The target is the nucleoid-associated protein HG443_002630 from Candidatus Saccharibacteria.

Target sequence: MAGFKDQMAMMQKLRKAQKELANELVEVEAGDGAVVIQFSGELKVVDVKIDPELIDLDNKAQLEGWIKSAIRDGLKAAQEVATEKMKPLMGGLGGMMGM

Starting nanobody, numbered sequentially rather than by an antibody scheme: QWQLVESGGGLVQAGGSLRLSCTASGRISSNYAMGWYRQTAGNEREWVAYIYSDGDTLYADSVKGRFTISRDNAKNTVYLQMNSLKPEDTAVYYCAALDLTKALLRLDFGFVSWGQGTPVTVSS

Computed backbone of the complex, before any changes:
């Protein structure tokens, strides 16, 4: 009985955290602002901006490197948001993760 | 997916120590928690400790100050150092691993990987 109510309360906390994650935005940059990418906590790309005054189209490899770095950093930052939301809930997951 | 192998369980006197190990292999996500649960006969599994991919740790109140979780990244191994053991620590200890992003995005804990368990007995 107590375990059943505790599992329902934990599921509500998890649903709240999931909704908050969907609304979280992270922004990362490379090349001193030449490339800026926004990600959601759901690991979706929300926006990409490239500043034409800061890029050199004759050096395509540099731009590709900045994009790669911004994507890598953005995905990592978005995953860290999910980690931070899950950390306070981990103690209550035992009954839900049973065998 | 993840394959987890526990070791280190056994029989020990109250006040003694044991060190549990859990080695992970297979495809390991970059955003995870690994940890330990324990289960006594007739009860649900209870959480003991977690270590996160960023190195942060979290402990159940019943083990704080007595147990320490740590990780050797080179060996993909998580350790649970159990000191000042009490008879109520007697249980089967299970290693578990969880992809934190998938767990929260899907609210589906079927992706939890479990080991087979290692029994720990603390006699008075």

All structures and changes in binding described here are predicted by computation, and none has been measured.

The first mutant carries L105T in the binder's CDR3 loop, where the leucine lies against target L21 and E42 and its backbone hydrogen-bonds to target Q18. It is a far poorer predicted binder than the starting nanobody, which remains the working design. No reliable bound arrangement emerges. Threonine, shorter and more polar, probably cannot cover L21 as leucine does.

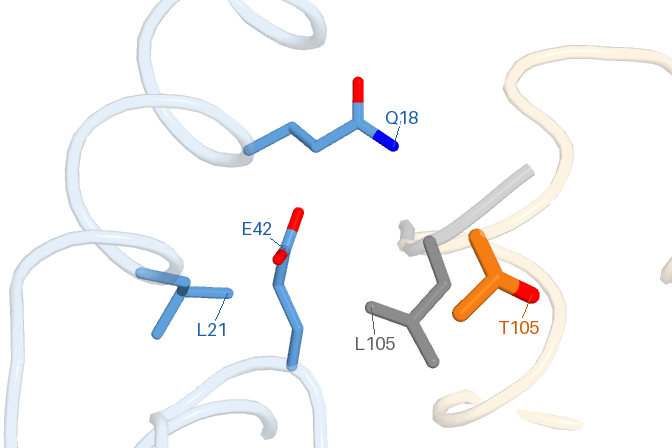
L105T beside target Q18, L21 and E42, with the old side chain gray, the new one orange and target residues blue. Throughout, dashed lines are the polar contacts of just the one model drawn; only those that persist from model to model count as bonds in the text.

L107G removes a CDR3 side chain that rests on L14, R15 and Q18 of a target helix. The result is a poorer predicted binder. Its placement on the target is uncertain, but glycine would be expected both to uncover this patch and to loosen the loop.

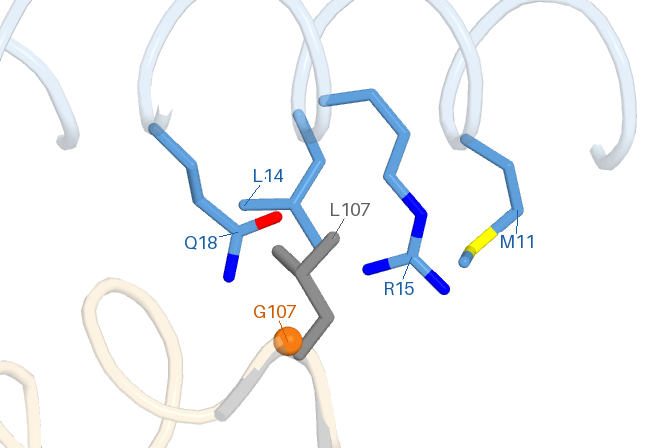
L107G with target M11, L14, R15 and Q18.

Near the end of CDR3, V112M lengthens a side chain that touches target M97. Predicted binding is about the same, and the change is not kept. Methionine still meets M97, while binder F109 gains target M86 and binder Y37 loses M97. Extra nonpolar length seems to offer little here.

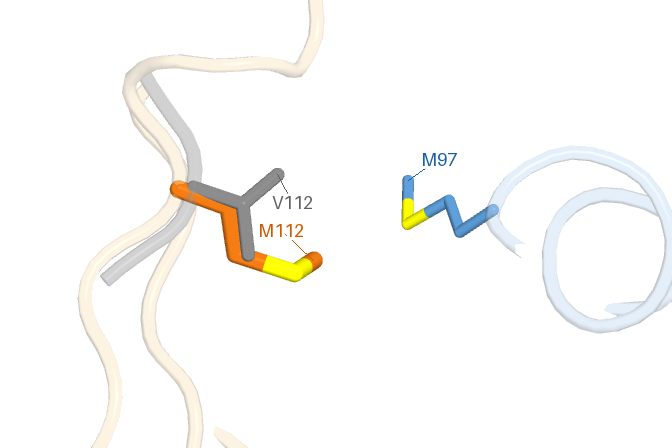
V112M with target M97.

L100T replaces a CDR3 leucine lying across the helical target residues T83, M86 and M90. This mutant is a poorer predicted binder. There is no dependable model of its complex, though a small polar residue plausibly makes a worse partner for the methionines.

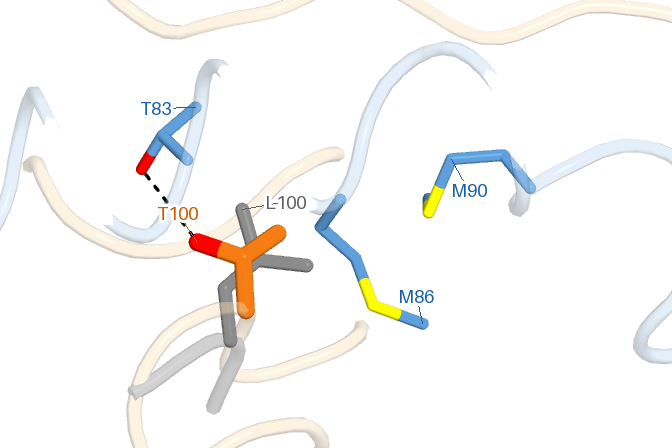
L100T with target T83, M86 and M90.

In CDR2, Y50N exchanges a ring that leans on target M90 for a short amide. It gives a poorer predicted binder, whose position on the target is unresolved. Aromatic rings pair well with methionine, so losing that pairing is a likely cause.

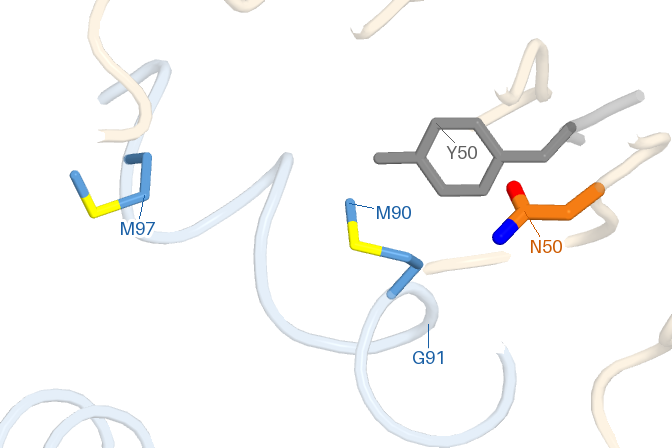
Y50N with target M90, G91 and M97.

V112T keeps the branched shape of the valine next to target M97 but swaps a methyl for a hydroxyl. The mutant is a better predicted binder and becomes the working design. Threonine retains M97, and binder N31 loses a hydrogen bond to the backbone of target Q79, so the contacts do not explain the gain. The site may be partly exposed to water, which would suit a hydroxyl.

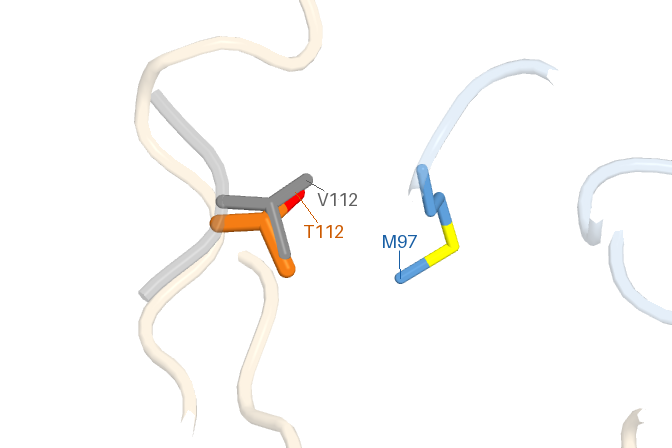
V112T with target M97.

Y52F takes the hydroxyl off a CDR2 tyrosine that sits against target K87 and M90 and hydrogen-bonds to the K87 backbone. Predicted binding is essentially unchanged, and tyrosine stays. The ring keeps its neighbors without the hydrogen bond. Hydrogen bonds gained in CDR1 may compensate, from binder S30 to target Q79 and from binder N31 to target T83 and the Q79 backbone.

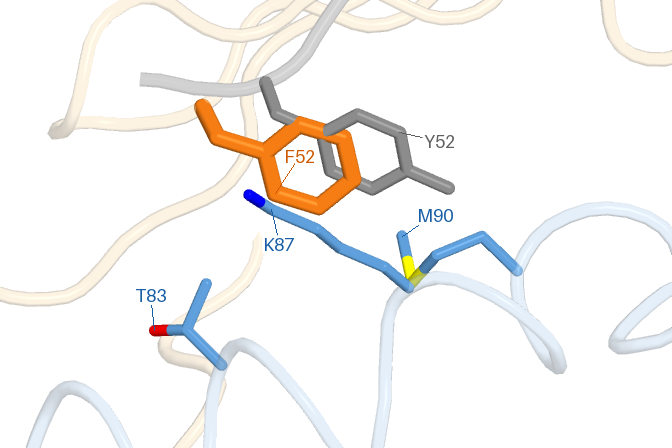
Y52F with target T83, K87 and M90.

R106T replaces a CDR3 arginine that only grazes target Q18. This makes a better predicted binder, and the change joins V112T in the working design. Threonine is just as marginal to the interface, so contacts offer no explanation. One possibility is that shedding a flexible positive side chain helps near a target helix rich in lysine and arginine.

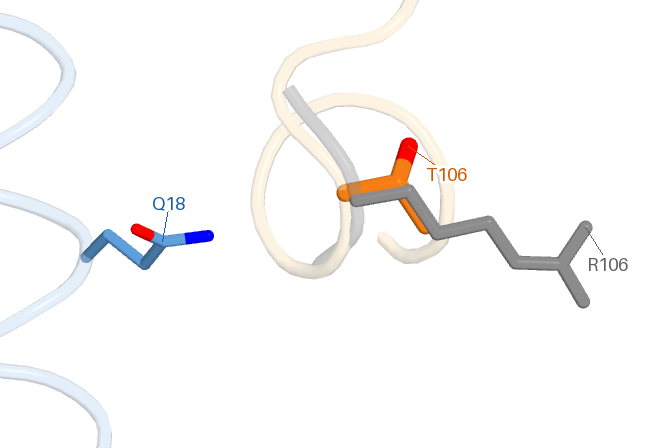
R106T with target Q18.

F109M alters the CDR3 ring that nestles among target L14, L93, M96 and M97. The mutant is a poorer predicted binder. Of these partners, methionine keeps only L14, which suggests that the breadth of the ring is needed to bridge the helices.

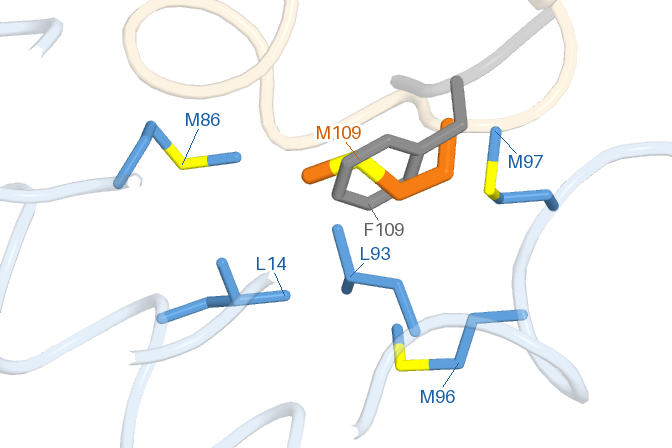
F109M with target L14, M86, L93, M96 and M97.

T112V restores valine in place of the threonine touching target M97, now with R106T present. The reversal yields a poorer predicted binder, so threonine is retained. Valine also touches M97, although binder L98 no longer does. The preference for threonine thus holds with either residue tried at binder position 106.

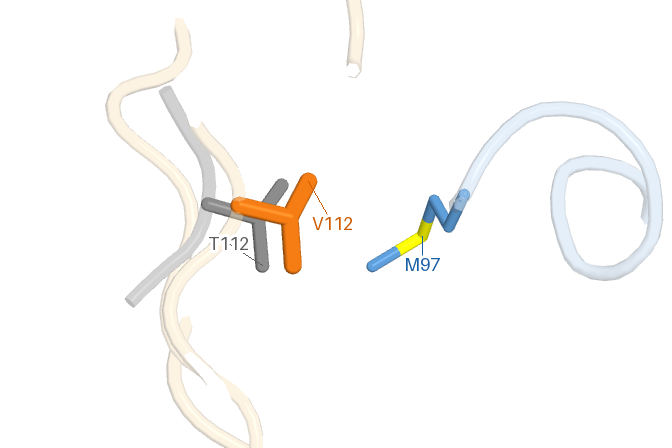
T112V with target M97.

L104W enlarges a CDR3 leucine surrounded by target A17, Q18, L21, A82, K85 and M86, with its backbone hydrogen-bonded to Q18. A far poorer predicted binder results. Tryptophan preserves the hydrogen bond but lies against target A82, T83, M86 and M90. Binder L100 loses T83 and M86, and binder F109 loses target M96. The indole appears too large for the space between the helices and intrudes on the surface L100 had used.

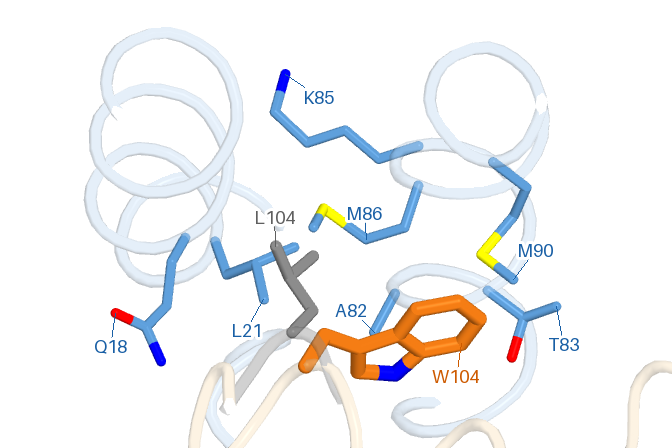
L104W with target Q18, L21, A82, T83, K85, M86 and M90.

L107F puts an aromatic ring where the binder's leucine meets target L14, R15 and Q18. It is a much poorer predicted binder. Phenylalanine keeps those partners and reaches target M11, but binder F109 parts from target M96, and binder T112 and W114 from target M97. Fitting the ring may pull the rest of the loop off these methionines.

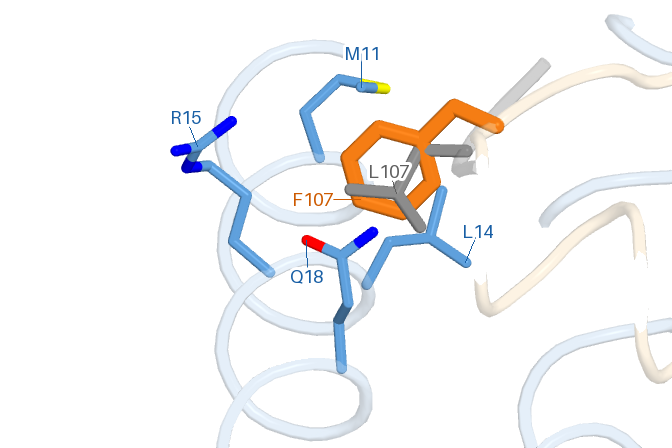
L107F with target M11, L14, R15 and Q18.

With F109P, proline replaces the binder's ring spanning target L14, L93, M96 and M97. This mutant is a far poorer predicted binder. Proline merely brushes M97, which binder W114 loses, while framework residues E44 and W47 pick up target M99 and G94, respectively. The nonpolar patch is largely vacated, and proline's constrained backbone may also distort CDR3.

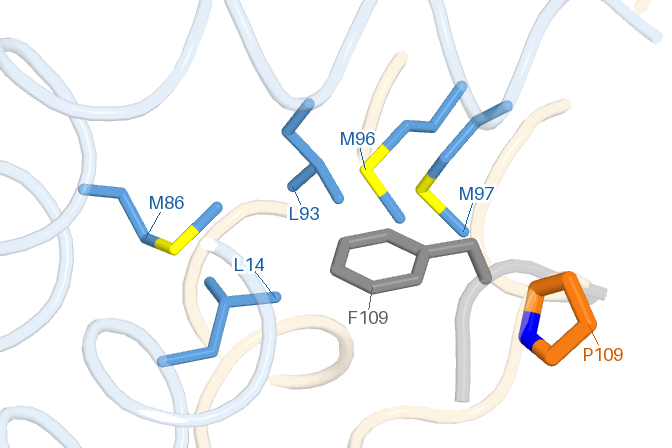
F109P with target L14, M86, L93, M96 and M97.

L107V shortens the side chain facing target L14, R15 and Q18 and moves its branch closer to the backbone. The outcome is a much poorer predicted binder. Valine touches the same residues and also target M11, so its partners do not account for the drop. Leucine's particular shape, or the backbone conformation it allows, may be what matters.

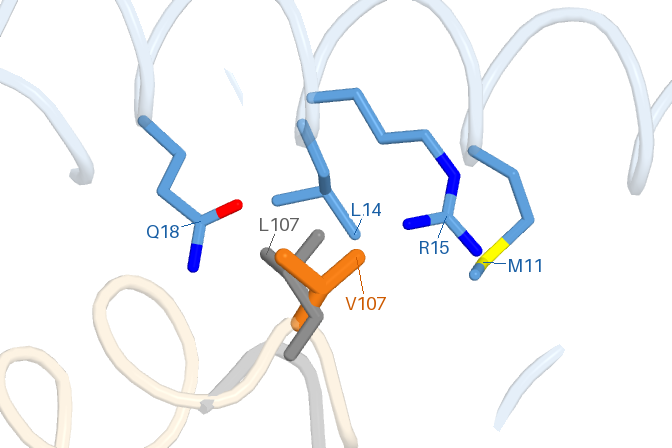
L107V with target M11, L14, R15 and Q18.

Y52F returns in the working design that now includes R106T, where the tyrosine contacts target K87 and M90 without a modelled hydrogen bond. This time the mutant is a poorer predicted binder. Phenylalanine keeps both neighbors, while binder Y50 gains a hydrogen bond to the M90 backbone and binder L98 loses M90. Given the earlier neutral result, the cost may reflect the surrounding arrangement more than the hydroxyl itself.

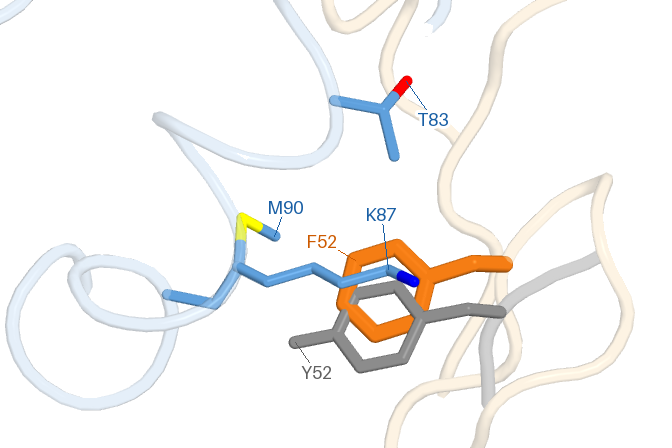
Y52F in the design carrying R106T, with target T83, K87 and M90.

At the base of CDR3, L98N puts an amide in place of a leucine touching target M90 and M97. It produces a far poorer predicted binder. Asparagine reaches only M90, binder Y37 trades M97 for target G94, and binder F109 loses target M96. An amide among methionines probably gives up water without finding good hydrogen-bond partners.

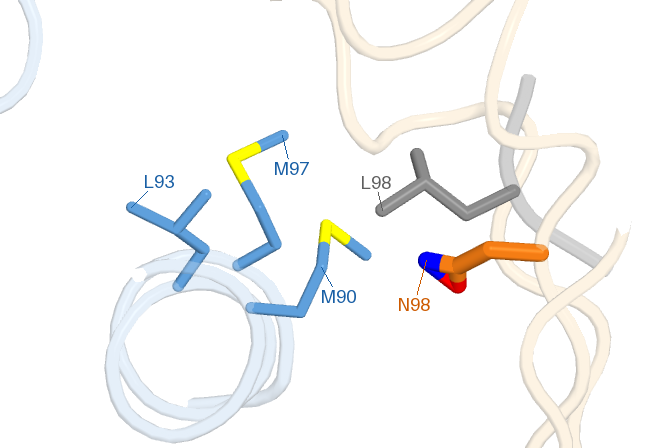
L98N with target M90, L93 and M97.

L107W brings the largest aromatic side chain to the leucine's place against target L14, R15 and Q18. The mutant is a poorer predicted binder. The nanobody shifts, with tryptophan contacting target L14, A17, Q18, L21 and M86 and hydrogen-bonding to Q18. Binder Y50 and T101 gain hydrogen bonds, but binder Y37 and L98 leave target M97, and binder L100 leaves target T83. The new interactions apparently do not repay the disturbed fit.

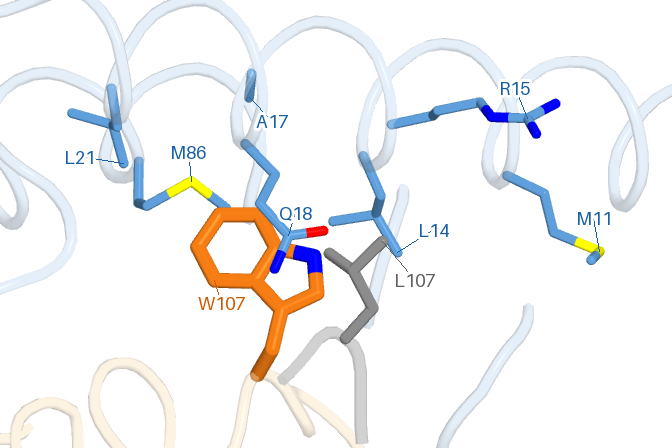
L107W with target M11, L14, R15, A17, Q18, L21 and M86.

T101V swaps hydroxyl for methyl in a CDR3 threonine that touches target A82 and hydrogen-bonds to the backbone of target Q79. This mutant is a better predicted binder, and the change is kept. Valine gives up the hydrogen bond and rests against Q79 and A82. A helical backbone usually has hydrogen-bond partners already, so nonpolar contact may be worth more here.

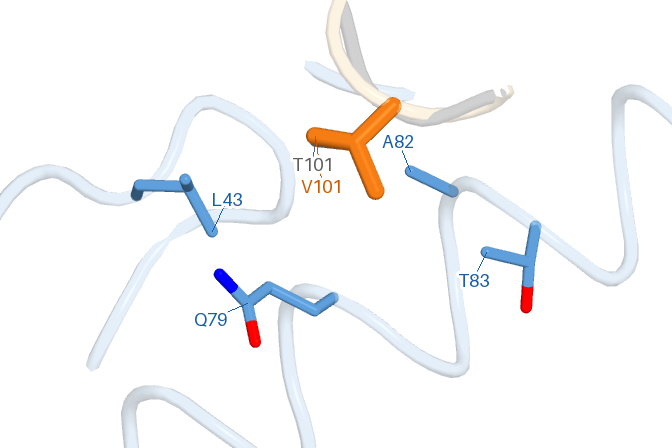
T101V with target L43, Q79, A82 and T83.

The best design overall carries T101V+R106T+V112T. It is a far better predicted binder than the starting nanobody, and its interface is modelled with confidence.

Final sequence: QWQLVESGGGLVQAGGSLRLSCTASGRISSNYAMGWYRQTAGNEREWVAYIYSDGDTLYADSVKGRFTISRDNAKNTVYLQMNSLKPEDTAVYYCAALDLVKALLTLDFGFTSWGQGTPVTVSS

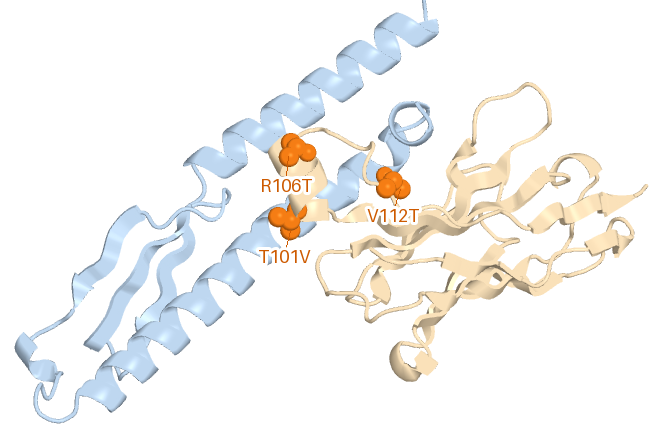
The whole final complex, with the target pale blue, the binder pale orange and the side chains changed by T101V+R106T+V112T as orange spheres.

The predictions favor a binder that lays closely fitted nonpolar CDR3 side chains across the target's helices. Leucines at binder positions 104, 105 and 107 cover the target stretch from L14 to L21, with backbone hydrogen bonds from 104 and 105 to Q18. Binder L98, L100 and F109 meet the methionine-rich surface from target M86 to M97. In CDR2, tyrosines at 50 and 52 are favored beside target M90. Binder D54 and D56 form modelled salt bridges with target K87, though no mutant tests them.

Around this core, the predictions prefer valine at binder position 101 and threonine at 106 and 112, so the same exchange of methyl and hydroxyl runs in opposite directions at 101 and 112. They argue against small polar residues at 50, 98, 100 and 105, tryptophan at 104, loss of the ring at 109, and both smaller and larger replacements for leucine at 107. Reaching additional target residues is no assurance of better predicted binding, particularly when neighboring side chains lose their places.